# Fitting a helical minibinder to an LprI family protein

A tryptophan sits on a loop beside a stretch of helices rich in arginine, the largest side chain at a site that mixes charged and oily surfaces. The site belongs to a lysozyme inhibitor LprI family protein from Novosphingobium, and the sequence used here may be one domain of it.

Target sequence: MGPQTGNVHWGLERSECRRLSELDALLNRTYQSKMRSLSPKDRLSLRDSQRAWLAGLNESCGLGNDAKILDEATSDCFADEVRKRIAQLQQY

Starting binder, 72 residues: MSRKEELRRRARELKKRVKPEDFFLMGLILDAFESLLERDDFPEEVLDFIEDSIDIYTELVDEEEAEEAAEA

Co-folded model of the target and the binder:
Amino acid sequence: MGPQTGNVHWGLERSECRRLSELDALLNRTYQSKMRSLSPKDRLSLRDSQRAWLAGLNESCGLGNDAKILDEATSDCFADEVRKRIAQLQQY
Amino acid sequence: MSRKEELRRRARELKKRVKPEDFFLMGLILDAFESLLERDDFPEEVLDFIEDSIDIYTELVDEEEAEEAAEA
Repeated sequence: MGPQTGNVHWGLERSECRRLSELDALLNRTYQSKMRSLSPKDRLSLRDSQRAWLAGLNESCGLGNDAKILDEATSDCFADEVRKRIAQLQQY
Repeated sequence: MSRKEELRRRARELKKRVKPEDFFLMGLILDAFESLLERDDFPEEVLDFIEDSIDIYTELVDEEEAEEAAEA
């Protein structure tokens, strides 16, 4: 059945998923709203910036192709970086 | 089809529409949902949360696809 055996592990996975999914949804809504407000040239710049930010996020938080379950440390890393990016996008 | 099977199917189908360069974290979160849905010991409240999240993500992907079509 796998290594996890208790309510604490299961609950941690759920709360991490909830927090990240809520922040990720806000990030995407913020990004899409900003993209809709920009000229075609500025959209290309923002899209390039967003893709570069996502690539840096992957490296900064240590999540590779083998990540199967978000742990607390990785989840905290993503949450902190997503909050910062939302603020940056709101000022873009 | 059970609720868990239906939600797992919805997550898989949505992930096929997710472009990693635009929705990288969404893809990871959908993978986590599929893993959680394989377990037999999850309470019904977890299924409610996953369903709500998939609904929100579907709206985001639908909006992106509509915007791309309008720009084409």

Every structure and outcome here was computed, and none was measured.

The binder met the target mainly through its second and third helices and the adjoining loops. A script chose the substitutions, and each design was compared with the template, meaning the best design up to that point.

## 1. Phe24Pro and Glu64Gln

The calculation strongly disfavored Phe24Pro with Glu64Gln. In the template, Phe24 in the binder's second helix rested on the target's Leu54, while Glu64 in the third only grazed the target's Gln32. The new design had no reliable bound position. Proline may have removed useful packing or strained the backbone, but the two substitutions could not be separated.

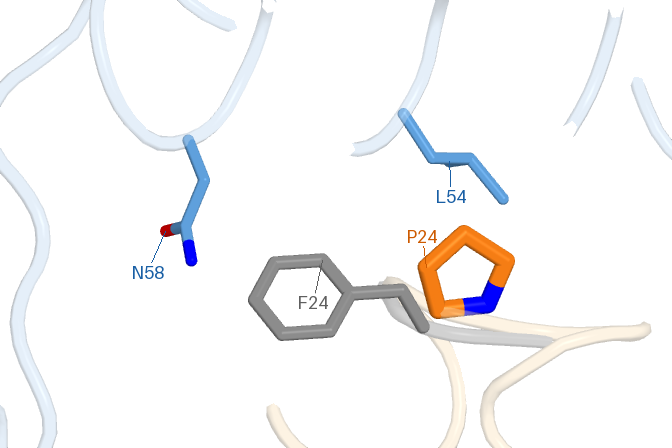
Phe24Pro laid onto the template's pose near target Leu54 and Asn58, with the old side chain gray, the new one orange and target residues blue. Dashes in these pictures mark polar contacts in a single prediction; a bond that most other predictions lack is treated as absent in the text.

## 2. Ile29Gly and Glu64Arg

With Ile29Gly and Glu64Arg, predicted affinity decreased sharply. Ile29, in the second helix, had lain against the target's Leu20, Ser21 and Asp24, and no trustworthy complex emerged without it. Glycine offers no side chain and tends to destabilize helices, although the charge reversal at binder position 64 could also have contributed.

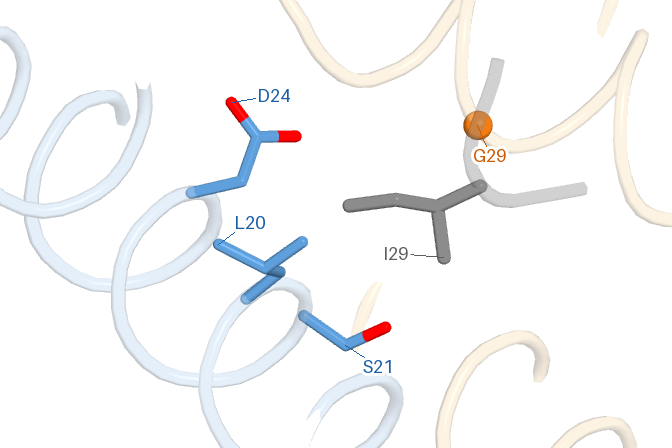
Ile29Gly beside target Leu20, Ser21 and Asp24.

## 3. Phe49Met

Phe49Met was predicted to bind worse. The ring, on the third helix, had covered the target's Cys17 and Arg18, whereas the methionine design could not be placed with confidence. A flat, rigid side chain may suit that surface better than a flexible one.

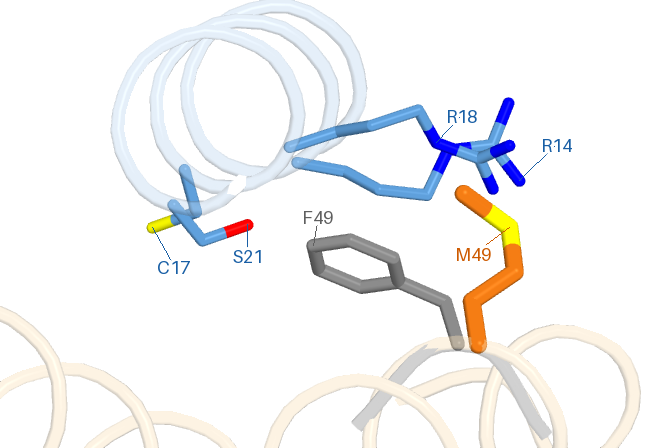
Phe49Met laid onto the template's pose near target Arg14, Cys17, Arg18 and Ser21.

## 4. Ile29Thr

The modelled interface deteriorated badly with Ile29Thr, and the binder's placement became uncertain. Threonine branches like isoleucine but is smaller and carries a hydroxyl. This lone substitution suggested that the patch around the target's Leu20 needed more nonpolar bulk.

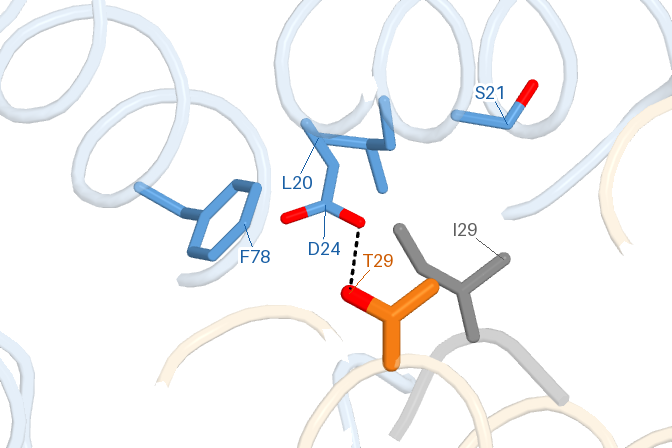
Ile29Thr near target Leu20, Ser21, Asp24 and Phe78.

## 5. Ile29Leu and Phe33Tyr

Ile29Leu together with Phe33Tyr weakened the modelled interaction. Leucine kept the size and oiliness of Ile29, and Phe33, a helical turn away, had only brushed the target's Cys17 and Ser21. Even so, no dependable arrangement was found. Either the altered branching or tyrosine's added hydroxyl could have been responsible.

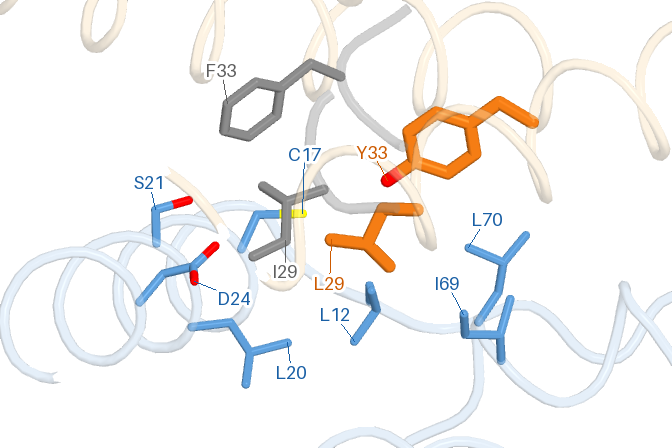
Ile29Leu and Phe33Tyr near target Cys17, Leu20, Ser21 and Asp24.

## 6. Phe33Asn

Phe33Asn left predicted affinity about the same. The asparagine made no lasting contact, and the binder shifted. Its Glu21 and Asp22 traded the target's Arg51 for backbone hydrogen bonds with target Gln32 and Asn28. Binder Phe23 settled on target Asp24, while binder Leu25 left target Leu57. These gains and losses may have cancelled.

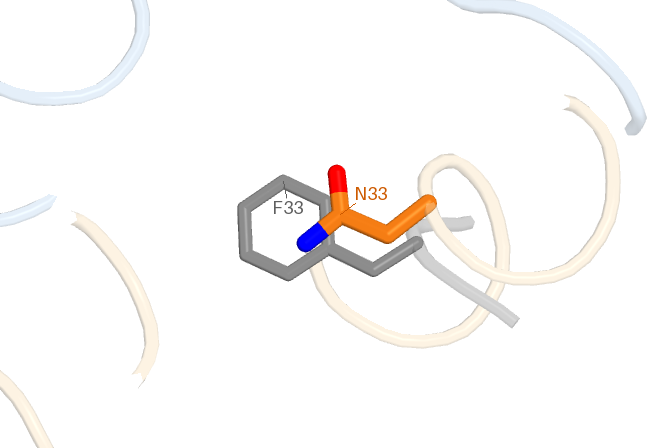
Phe33Asn with the old binder laid onto the new pose and no target residue close enough to draw.

## 7. Leu36Thr and Tyr57Thr

The design carrying Leu36Thr and Tyr57Thr was predicted to bind far worse. Leu36, in the second helix, had lightly touched the target's Glu13 and Cys17, and Tyr57, in the third, had hydrogen-bonded to the target's Asp24. No convincing complex remained. Threonine lacks tyrosine's reach and is a poorer helix former than leucine, so either change might have mattered.

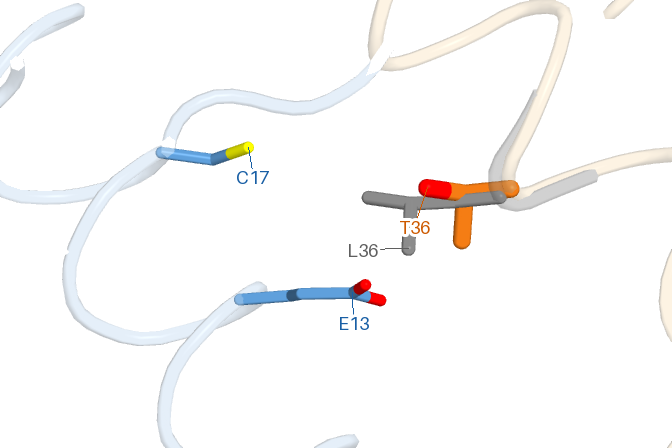
Leu36Thr laid onto the template's pose beside target Glu13 and Cys17.

## 8. Phe24Arg

Phe24Arg was strongly favored by the calculation. Arginine lay against the target's Leu54 as phenylalanine had, its long stem able to provide packing while its tip remained available to water or polar partners.

The clearer changes came elsewhere. Binder Tyr57 moved its hydrogen bond from the target's Asp24 to the backbone of target Ser21, binder Ser53 also bonded to that serine, and binder Glu63 came to rest on target Gln32. The benefit may have come from a better seating of the third helix. This design became the template.

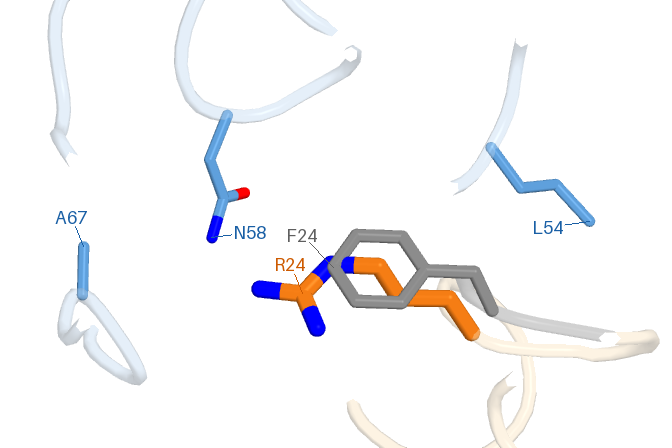
Phe24Arg near target Leu54, Asn58 and Ala67.

## 9. Glu21Gln and Glu64Gln

Glu21Gln with Glu64Gln made no appreciable difference to predicted binding. In the loop before the second helix, Gln21 leaned on the target's Arg51 just as glutamate had. Gln64 gave up a salt bridge that this template made with target Arg47, and merely skimmed target Tyr31 and Gln32. Neither charge seemed essential, and the template was kept.

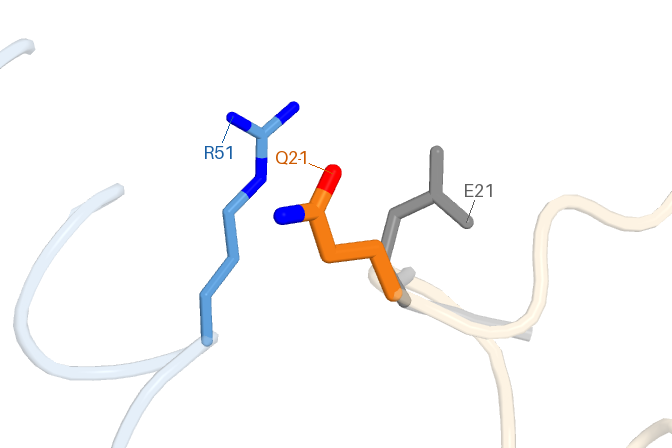
Glu21Gln beside target Arg51.

## 10. Arg24Leu

Predicted affinity decreased steeply with Arg24Leu. Leucine packed against the target's Arg51 and Leu54, but the binder moved. Its Asp22 lost the salt bridge to target Arg51, its Leu36 left target Cys17, and its Tyr57 switched back from target Ser21 to Asp24. A salt bridge between binder Glu67 and target Arg36 did not compensate. Nonpolar packing alone apparently could not do arginine's job.

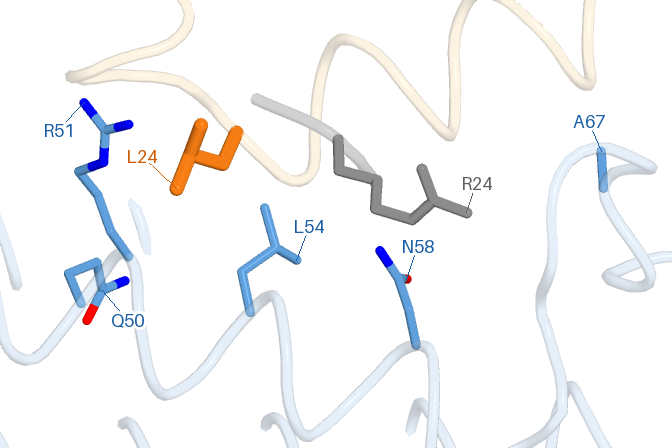
Arg24Leu near target Gln50, Arg51, Leu54 and Asn58.

## 11. Ala32Phe and Glu67Tyr

The calculation was largely indifferent to Ala32Phe with Glu67Tyr. Ala32, in the second helix, had scarcely reached the target's Cys17 and Leu70, whereas phenylalanine nestled against target Trp10, Leu12 and Cys17. Tyr67, late in the third helix, replaced faint contacts with packing on target Met35 and Arg47. Binder Leu36 lost its hold on Cys17, however, perhaps offsetting the added surface. Neither substitution was kept.

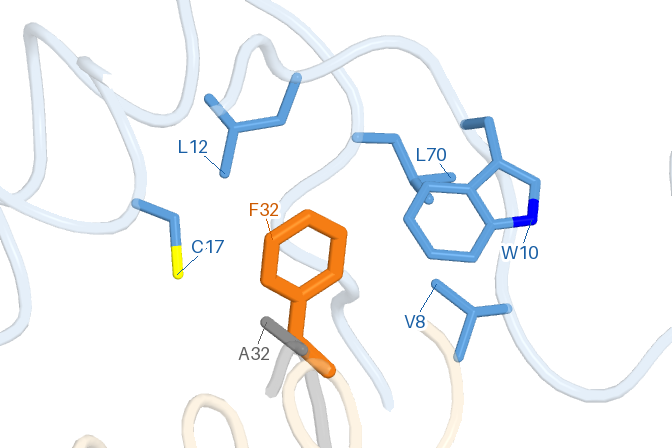
Ala32Phe near target Trp10, Leu12, Cys17 and Leu70.

## 12. Ser35Glu and Ile56Glu

The modelled interface improved with Ser35Glu and Ile56Glu. Ser35, in the second helix, had no persistent partner, but the longer glutamate reached the target's Leu70. On the third helix, Ile56 had only grazed target Ala25 and Arg29, while Glu56 packed on the alanine and formed a salt bridge with the arginine. That charge pairing was a plausible source of the gain, though neither substitution was tested alone. Both entered the template.

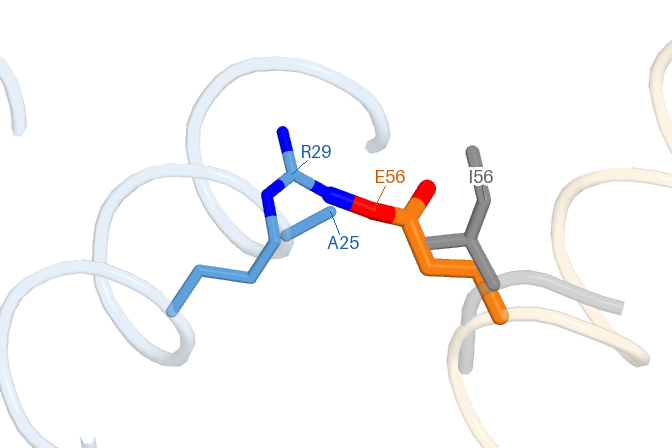
Ile56Glu beside target Ala25 and Arg29.

## 13. Arg24Met

Arg24Met made the modelled interaction weaker. In the updated template, Arg24 hydrogen-bonded to the target's Asn58, while methionine lay on target Leu57 instead. Binder Leu28, Ile29 and Ala32 all lost contact with target Ile69, and binder Tyr57 again bonded to target Asp24. Since phenylalanine, leucine and methionine had all fared worse than arginine, its polar, charged tip probably mattered.

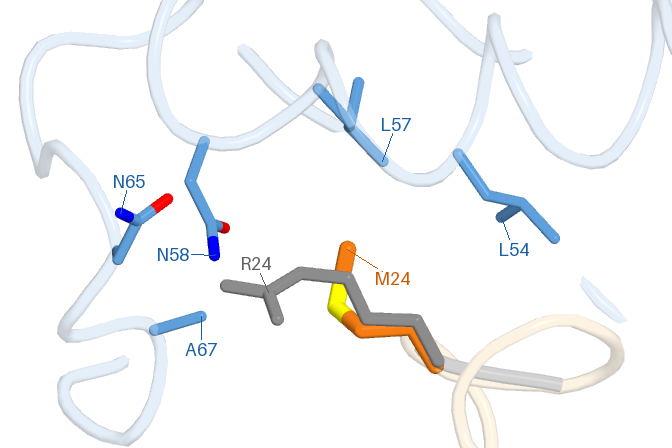
Arg24Met near target Leu54, Leu57 and Asn58.

## 14. Glu59Arg

Predicted binding was essentially unchanged by Glu59Arg. Neither side chain at this third-helix position kept a target partner, which probably explained why reversing the charge mattered so little. Binder Leu28 gained packing on target Phe78, but the template stayed as it was.

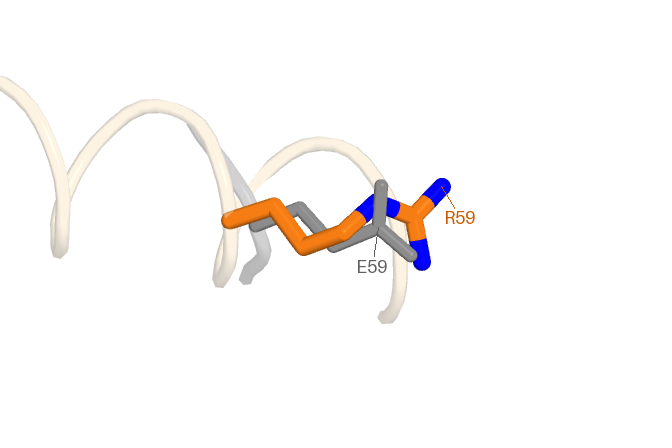
Glu59Arg, with no target residue close enough to draw.

## 15. Phe23Asn and Glu67Phe

Phe23Asn combined with Glu67Phe was heavily disfavored by the calculation. Phe23, in the loop before the second helix, had rested on the target's Asn28, which asparagine hardly reached. Phe67 exchanged a salt bridge with target Arg43 for packing on target Met35 and Arg36. Binder Ala32 moved from target Ile69 and Leu70 to Trp10, binder Ile29 also left Ile69, and the bond from binder Tyr57 to target Asp24 returned. This design could not apportion the loss between the substitutions.

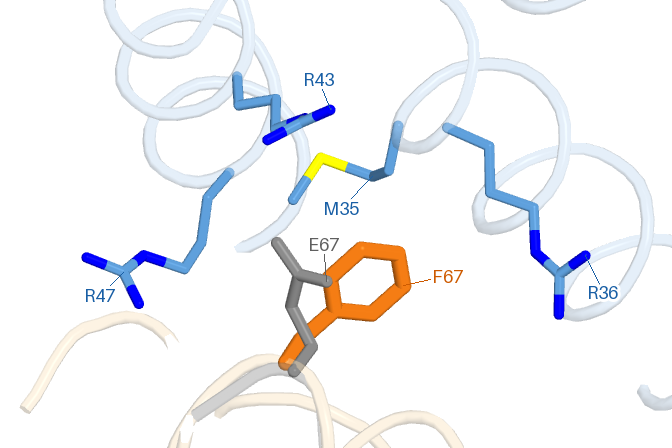
Glu67Phe near target Met35, Arg36, Arg43 and Arg47.

## 16. Phe23Asn

On its own, Phe23Asn was predicted to bind much worse. Asparagine again made only glancing contact with the target's Asn28 and Leu54. Binder Tyr57 slipped from target Ser21 to Asp24, and binder Glu63 left target Gln32. The Phe23 ring may have helped hold the whole binder in place, and its removal could have been enough to explain the previous design.

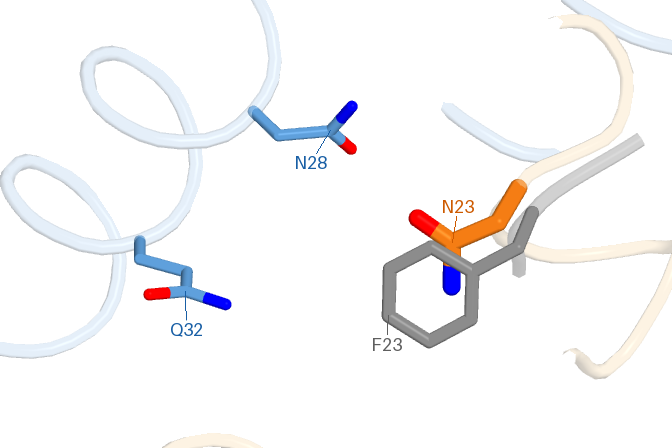
Phe23Asn near target Asn28 and Gln32.

## 17. Asp41Glu

With Asp41Glu, the modelled interaction held about level. Aspartate, in the loop between the second and third helices, had no regular target contact, and the longer glutamate just brushed target Val8. That apparently added little, and it was not carried forward.

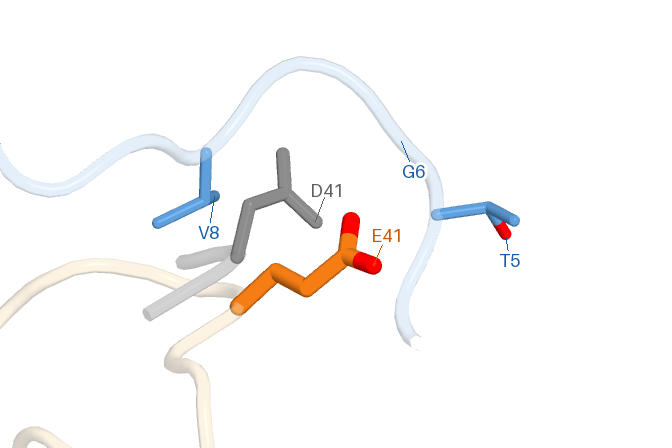
Asp41Glu near target Thr5, Gly6 and Val8.

## 18. Phe23Asn and Ser53Arg

Phe23Asn with Ser53Arg brought a large decrease in predicted affinity. On the third helix, Arg53 kept serine's hydrogen bond to the target's Ser21, packed on target Ser21 and Glu22, and formed a salt bridge with the latter. But Asn23 again lacked a firm hold on target Asn28, binder Ile29 and Ala32 left target Ile69, and binder Tyr57 bonded to target Asp24. The arginine did not rescue Phe23Asn, and its own effect remained unknown.

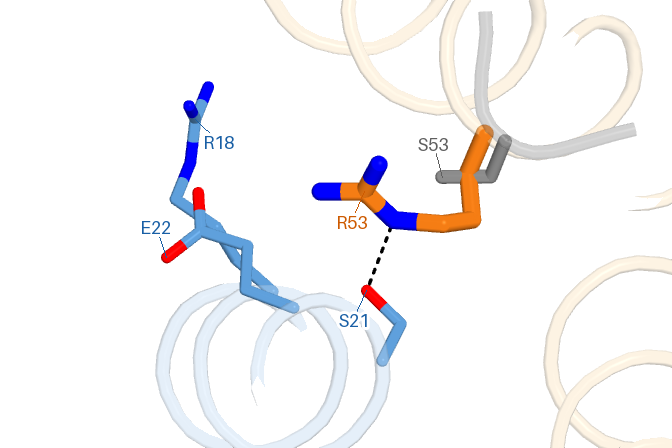
Ser53Arg near target Arg18, Ser21 and Glu22.

## What this target wants from a binder

The best design was the twelfth, carrying Phe24Arg, Ser35Glu and Ile56Glu. It had a confidently modelled interface and was predicted to bind far better than the start.

Final binder: MSRKEELRRRARELKKRVKPEDFRLMGLILDAFEELLERDDFPEEVLDFIEDSIDEYTELVDEEEAEEAAEA

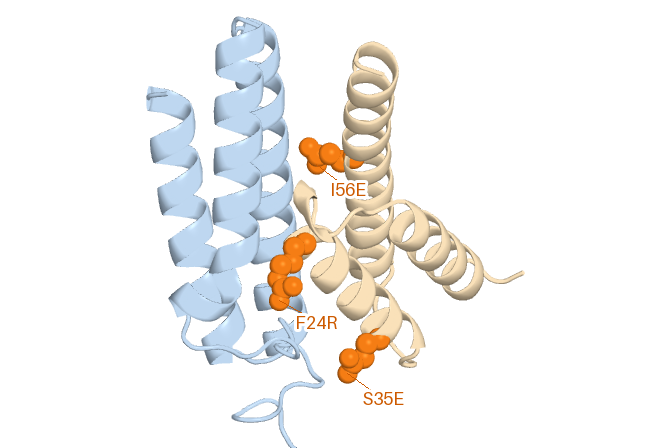
The final complex, with the target pale blue, the binder pale orange and the side chains that differ from the start as orange spheres.

The predictions favored arginine at binder position 24, within reach of the target's Leu54 and Asn58, beside a phenylalanine at 23 covering target Asn28. They also favored isoleucine at binder position 29 against target Leu20, Ser21, Asp24 and Ile69, and phenylalanine at 49 over target Arg18 and Ser21. In the higher-ranked templates, binder Ser53 and Tyr57 both hydrogen-bonded to target Ser21. The tyrosine's return to target Asp24 repeatedly accompanied weaker predicted binding.

Acidic side chains complemented the target's arginines in the final model: binder Asp22 paired with Arg51, Glu56 with Arg29, Glu63 with Arg36, and Glu67 and Glu71 with Arg43. These were not weighed individually, and Glu56 was favored only in company with Glu35, which lay on target Leu70. Binder positions 41 and 59 tolerated the changes tried.

The predictions argued against a purely nonpolar residue at binder position 24, a small polar one at 23 or 29, and methionine at 49. New local contacts were no guarantee of a predicted gain when the binder lost its hold elsewhere.